Side-chain changes in a nanobody against endonuclease V

A binder to this site on mouse endonuclease V (Q8C9A2) faced a mixed chemical problem. Exposed hydrophobic side chains lay among charged residues and backbone polar groups, so covering the former risked stripping water from the latter.

The target sequence was: PPEETLSLWKGEQARLKARVVDRDTEAWQRDPSFSGLQKVGGVDVSFVKGDSVRACASLVVLSYPELKVVYEDSRMVGLKAPYVSGFLAFREVPFLVELVQRLQEKEPDLMPQVVLVDGNGVLHQRGFGVACHLGVLTELPCIGVAKKLLQVDGLENNALHKEKIVLLQAGGDTFPLIGSSGTVLGMALRSHDHSTKPLYVSVGHRISLEVAVRLTHHCCRFRIPEPIRQADIRSREYI

The starting nanobody was: QVQLQESGGGLVQAGGSLRLSCTTSGFTFSSTAFSWFRQAPGEEREFVGEISSSGDVIQYADSVKGRFTISRDNAKNTFYLQMNSLKTEDTAVYYCARDFVTHSGMGYDNWFDPWGQGTQVTVSS

A model of the two together, with the target as the first chain:
Amino acid sequence: PPEETLSLWKGEQARLKARVVDRDTEAWQRDPSFSGLQKVGGVDVSFVKGDSVRACASLVVLSYPELKVVYEDSRMVGLKAPYVSGFLAFREVPFLVELVQRLQEKEPDLMPQVVLVDGNGVLHQRGFGVACHLGVLTELPCIGVAKKLLQVDGLENNALHKEKIVLLQAGGDTFPLIGSSGTVLGMALRSHDHSTKPLYVSVGHRISLEVAVRLTHHCCRFRIPEPIRQADIRSREYI
Amino acid sequence: QVQLQESGGGLVQAGGSLRLSCTTSGFTFSSTAFSWFRQAPGEEREFVGEISSSGDVIQYADSVKGRFTISRDNAKNTFYLQMNSLKTEDTAVYYCARDFVTHSGMGYDNWFDPWGQGTQVTVSS
Repeated sequence: PPEETLSLWKGEQARLKARVVDRDTEAWQRDPSFSGLQKVGGVDVSFVKGDSVRACASLVVLSYPELKVVYEDSRMVGLKAPYVSGFLAFREVPFLVELVQRLQEKEPDLMPQVVLVDGNGVLHQRGFGVACHLGVLTELPCIGVAKKLLQVDGLENNALHKEKIVLLQAGGDTFPLIGSSGTVLGMALRSHDHSTKPLYVSVGHRISLEVAVRLTHHCCRFRIPEPIRQADIRSREYI
Repeated sequence: QVQLQESGGGLVQAGGSLRLSCTTSGFTFSSTAFSWFRQAPGEEREFVGEISSSGDVIQYADSVKGRFTISRDNAKNTFYLQMNSLKTEDTAVYYCARDFVTHSGMGYDNWFDPWGQGTQVTVSS
């Protein structure tokens, strides 16, 4: 894309980043057992193989703690913005916002109290990943859950990082992802006893990192948290 | 019992140097990665740097790059922080740590629970 477009996108990320809240804002977040949490959302955008334009966007809402799907909405969409590293959210977030709006219109009582997003939150080149973007635009608490380490701010998937992964021996084990700036950008989480590949959890919006990690772990029957897993399943059924 | 003990702190003028040591026992030093942290009064703890078990990968916080050097001596089971060109903002209690693995729900709070008393570094102008 043109250099002017990238400049505008950087400006928009900076403007929206000022609205990110990286602390707990909901009563259920402060309760050790998450009392009051009943609905957890998950979102996904899955691409048609070999097609840079066609994708399926999905939103699911699961009951908590049962993790049973109580709402689903999947739509084939036409991606309008090009893929650019560090600006992925501009391709995807408009459709995810639309899915949230549709839920508000169709079944407002099923609105989730937090959304797990496949992608990064503050762990991002400009501190404003897809989970932050969605969270700010919807004002829902959002958690970024990435399957691979984004190598920014001195974070590298090097021998030292791999040594730390080996120390994760049981589901629930974590280590902090500390950038060269000294900032904790997220946590590596071993989400399941039988999964050797960690997840990389970061704050999106209206949640602390500690709560984000604990909830993500509680949502994992498998490596991938159930809300994201169920959203992905629905998306793949359309493509 | 796992133990880490920091030493080598003291009072130094700006521009000066100090070498901190972290001696360890109760675990296999040569297979362990280590980190240095520091905490100034009224501030949250701050990452300083870390070194892999082999010594081949060393990472530093931006605030100390070029001034601090981390090293290890497997024969002495000792991990070092050489601090040069010290500034008043380097004044803090310095802590060493071997692990950042915590259980879910413990989060980042382990930074406030180091394995020793730390060693005070005070840099005067």

All structures and effects described here were computed from a model and remain plausible but untested predictions. Residues were numbered sequentially along each chain, without an antibody numbering scheme. Each step was compared with the reference, the best design up to that point.

Step 1. Two binder changes were made in CDR3: T to K at position 102 and G to V at position 107. T102 had hydrogen-bonded to target T174 through backbone and side chain, while G107 had no stable contact. The predicted verdict on binding was neutral, and the reference stood. K102 kept the backbone bonds and traded the side-chain bond for a salt bridge to target E210, which V107 grazed. Gain and loss may have cancelled.

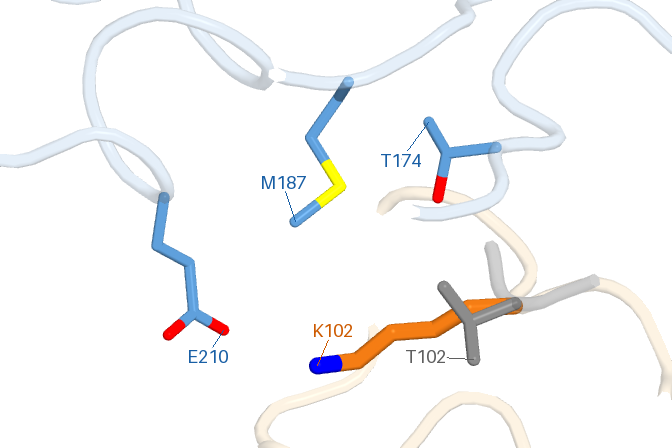
T to K at position 102, with the old side chain gray, the new one orange and target T174, M187 and E210 blue. Each close-up shows one of several predicted models, with close polar atoms joined by dashes; only those that persist from model to model count as bonds in the text.

Step 2. The binder received V to M at position 57, V to I at position 101 and S to L at position 104. On the target, V57 had touched L160, V101 had touched L167, L168 and D173, and S104 had shared a backbone hydrogen bond with G172. In short, binding was predicted to stay about the same, and none was kept. The larger side chains added contacts with target N158, A159, F175, R214 and H217, which apparently brought no net benefit.

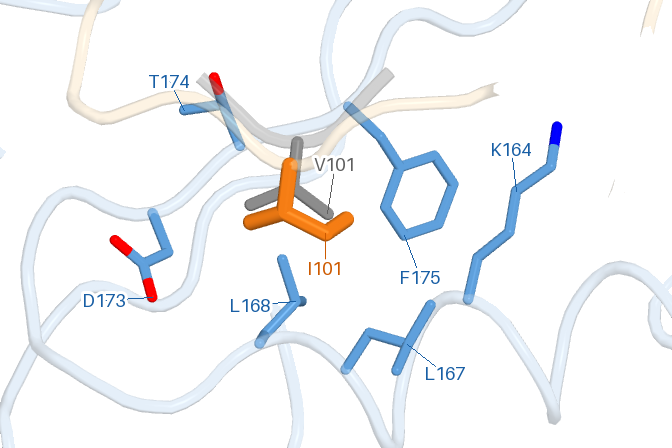
V to I at position 101, near target L167, L168, D173 and F175.

Step 3. This step combined T to Y at position 32, V to T at position 57 and H to N at position 103. Binder T32 had lacked a steady partner, V57 had rested on target L160, and H103 had hydrogen-bonded to target D173. The set was predicted to enhance affinity and became the reference. Y32 brushed target E163, T57 added target N158, and N103 lay against target G172. Elsewhere, binder Q59 bonded to the backbone of target I178, and binder M106 settled onto target M187 and L209. The interface may have seated better, but no single change could be credited.

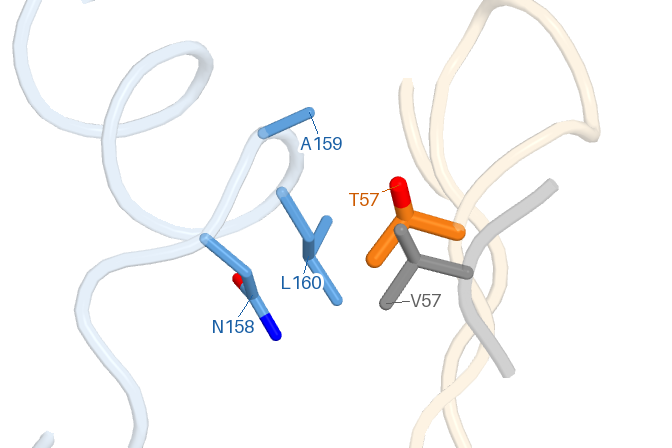
V to T at position 57, near target N158, A159 and L160.

Step 4. Two reversions, Y to T at position 32 and N to H at position 103, accompanied S to D at position 53. Binder Y32 had grazed target E163, S53 had hydrogen-bonded to that glutamate, and N103 had touched target G172. The computed consequence was greatly weakened binding, and the set was dropped. The nanobody could no longer be placed reliably. Repulsion between D53 and target E163 was a plausible cause, although that change was not isolated.

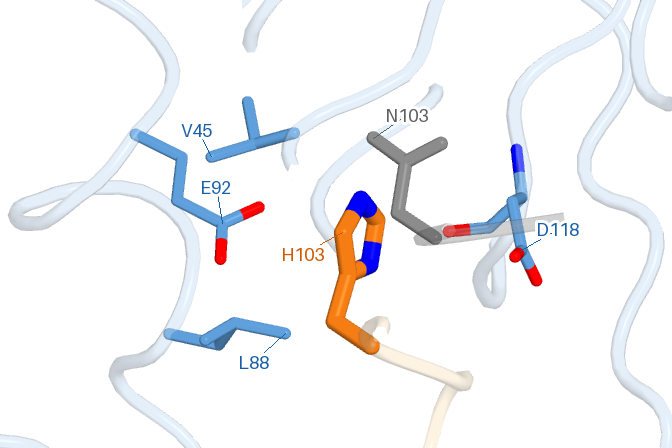
N to H at position 103, with the old binder laid onto the new pose near target V45, L88, E92 and D118.

Step 5. A single change, S to N at position 53, replaced the CDR2 serine bonded to target E163. With it applied, predicted binding was sharply reduced, and the reference stood. No dependable pose emerged to explain why. Since asparagine is neutral, size or hydrogen-bond geometry probably mattered here, beyond any effect of charge.

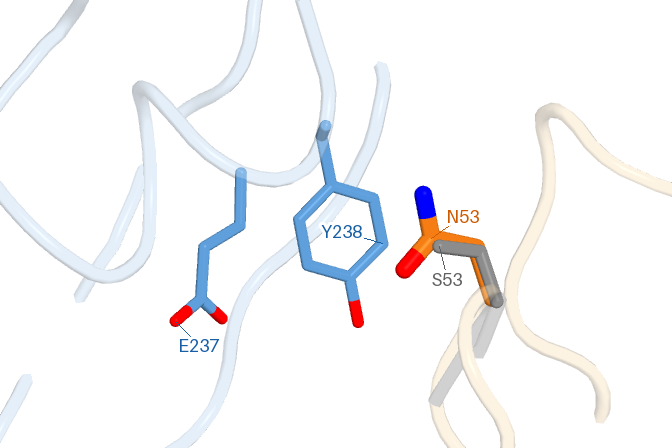
S to N at position 53, with the old binder laid onto the new pose near target E237 and Y238.

Step 6. The change M to A at position 106 shortened a CDR3 side chain that had lain against target M187, L209 and E210. Modelled binding was severely impaired, and methionine stayed. A106 only skimmed E210, while binder W111 and F112 lost their respective contacts with target V184 and I178. New contacts elsewhere, including those of binder Y108, seemingly could not offset the uncovered hydrophobic patch.

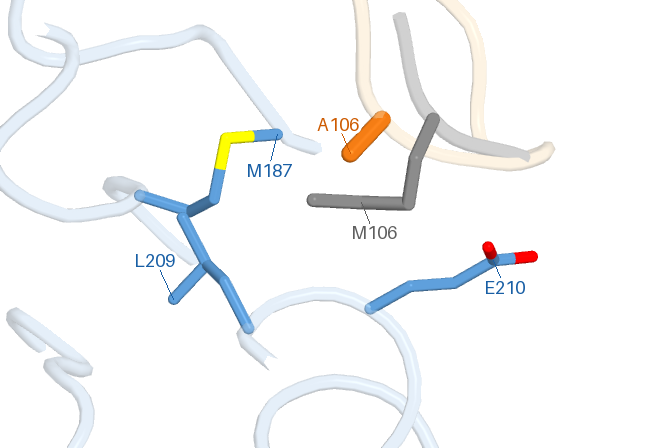
M to A at position 106, near target M187, L209 and E210.

Step 7. Here E to D at position 50 was paired with N to H at position 103. Binder E50 had touched target L160 and formed a salt bridge with target K164, while N103 had contacted target G172. The predicted verdict on binding was strongly unfavorable, and neither was kept. The resulting pose was too uncertain to interpret. Because histidine had been accommodated in the starting design, the shorter reach of aspartate was the likelier cause, though unproven.

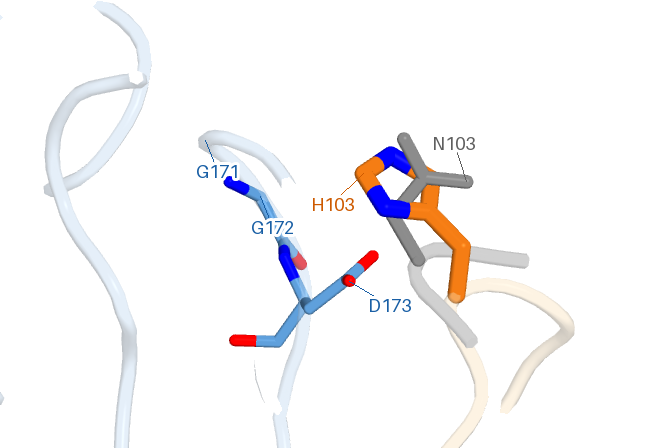
N to H at position 103, near target G171, G172 and D173.

Step 8. The change M to W at position 106 enlarged the binder side chain facing target M187, L209 and E210. In brief, much better binding was predicted, and this variant became the reference. W106 kept those partners and also reached target V213. Its broad indole ring probably covered the nonpolar patch more completely.

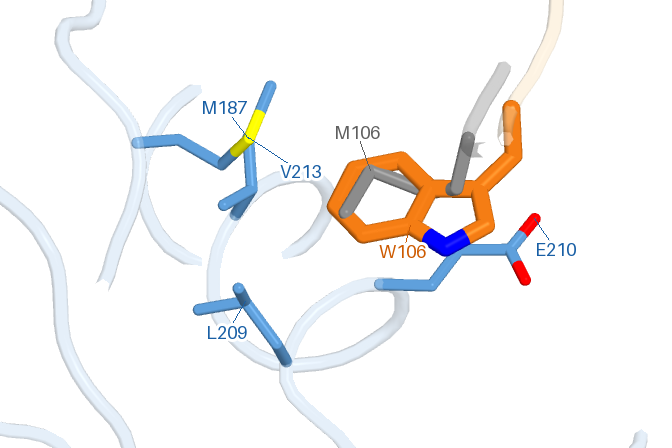
M to W at position 106, near target M187, L209, E210 and V213.

Step 9. With S to R at position 53, a cation replaced the binder hydroxyl bonded to target E163. The change was predicted to reduce affinity and was discarded. R53 kept the backbone hydrogen bond, lay along E163 and formed a salt bridge with it. The cost of accommodating a long side chain may have exceeded that gain, consistent with serine outranking the other, larger residues tried here.

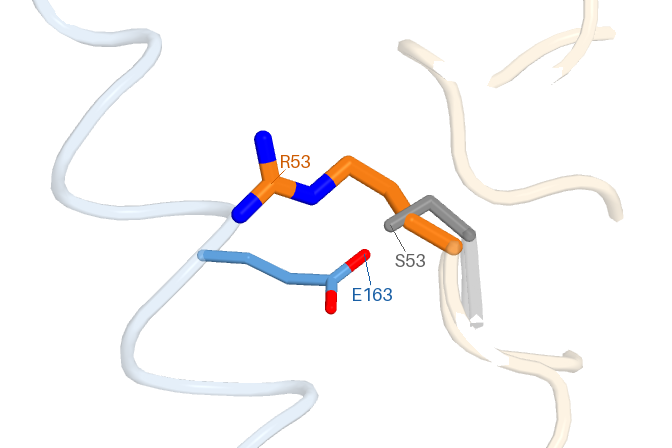
S to R at position 53, near target E163.

Step 10. The change E to M at position 50 removed the binder carboxylate that sat by target L160 and paired with target K164. The expected consequence was weakened binding, so glutamate remained. M50 touched both residues but could form no salt bridge. Together with step 7, this suggested a need for both negative charge and sufficient length.

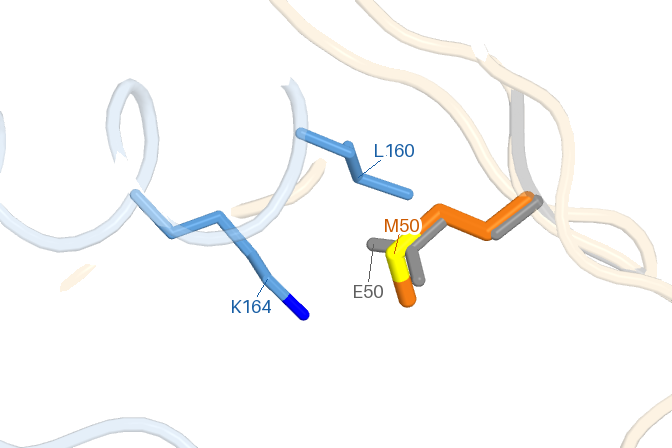
E to M at position 50, near target L160 and K164.

Step 11. In CDR2, Q to K at position 59 replaced an amide that had hydrogen-bonded to the backbone of target I178. With lysine in place, predicted binding was roughly maintained, and the reference stood. K59 made the same bond, so positive charge alone appeared to add little.

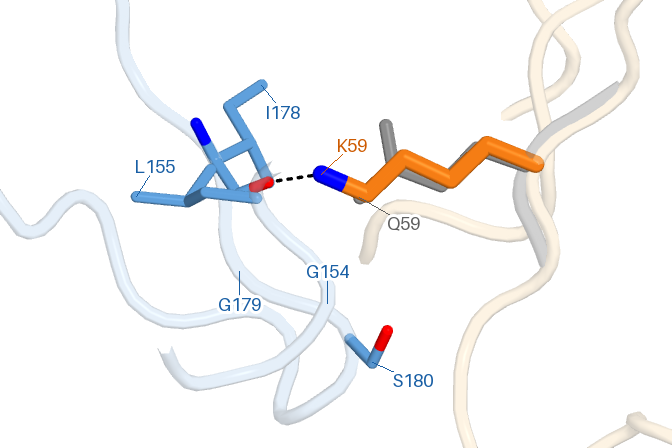
Q to K at position 59, near target L155, I178 and S180.

Step 12. The change Q to R at position 59 replaced the same partner of the target I178 backbone. Modelled binding was improved, and the variant became the reference. R59 preserved the bond and also leaned on target L160, a contact that glutamine and lysine had lacked. This packing probably outweighed both the nearby like charge of target K164 and the lost contact between binder T57 and target N158.

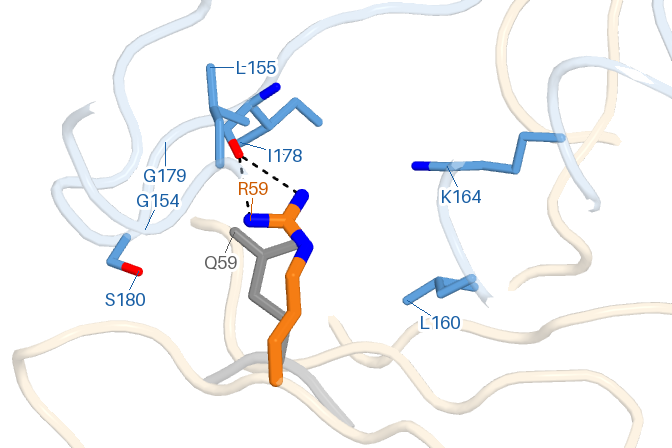
Q to R at position 59, near target L160, K164 and I178.

Step 13. With W to S at position 106, a small polar residue replaced the binder ring covering target M187, L209, E210 and V213. The predicted verdict on binding was unfavorable, and tryptophan was retained. S106 contacted only E210, again suggesting that this patch favored hydrophobic bulk.

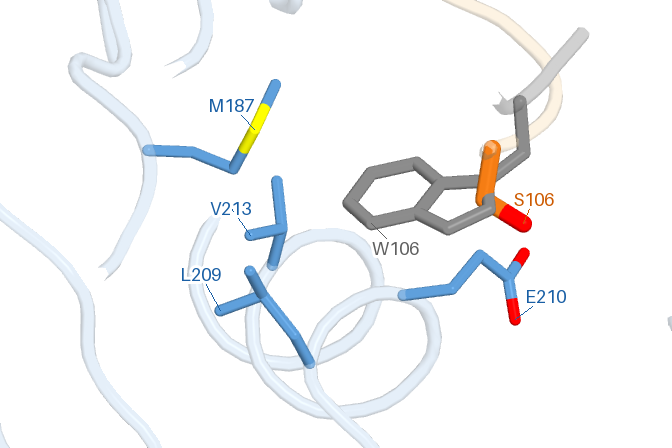
W to S at position 106, near target M187, L209, E210 and V213.

Step 14. The change N to L at position 103 altered the CDR3 residue resting on target G172. In short, worse binding was predicted, and asparagine stayed. L103 made only glancing contact with target D173, binder T102 lost a hydrogen bond to target T174, and binder R59 left target L160. These losses may have outweighed the gains, which included a salt bridge from binder D99 to target K164.

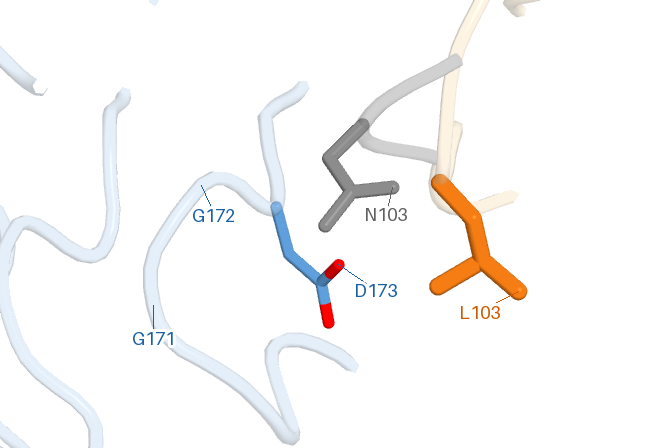
N to L at position 103, near target G171, G172 and D173.

The best design overall was that of step 12, carrying Y32, T57 and N103 from step 3, W106 from step 8, and R59. Its interface was modelled with confidence, and its predicted binding was far better than that of the starting nanobody.

Its sequence was: QVQLQESGGGLVQAGGSLRLSCTTSGFTFSSYAFSWFRQAPGEEREFVGEISSSGDTIRYADSVKGRFTISRDNAKNTFYLQMNSLKTEDTAVYYCARDFVTNSGWGYDNWFDPWGQGTQVTVSS

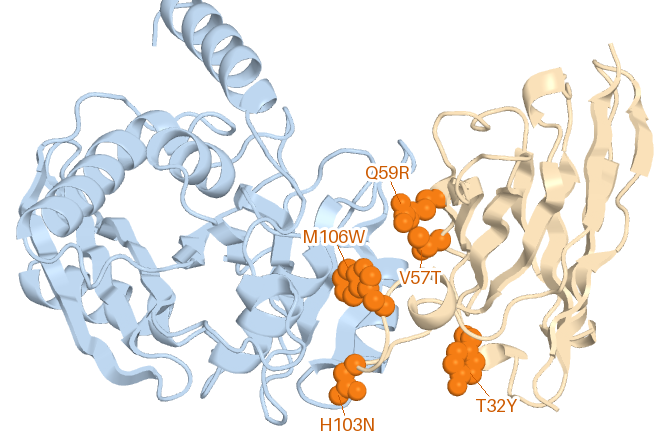
The whole final complex, with the target pale blue, the binder pale orange and side chains differing from the start as orange spheres.

For this target, the predictions favored a large hydrophobic residue at binder position 106, best of all tryptophan, over target M187, L209 and V213. In CDR2 they favored glutamate at 50 to reach target K164, a small hydroxyl at 53 for target E163, and arginine at 59 to span target L160 and the I178 backbone. Asparagine was preferred to leucine at 103, while Y32 and T57 were supported only as part of a set. The modelled interface also rested on backbone pairing of binder T102 with target T174, and on nonpolar packing by binder F37, F47, V101, W111 and F112. The predictions argued against shrinking 106, enlarging 53, neutralizing or probably shortening 50, and assuming that an extra contact or salt bridge would strengthen binding.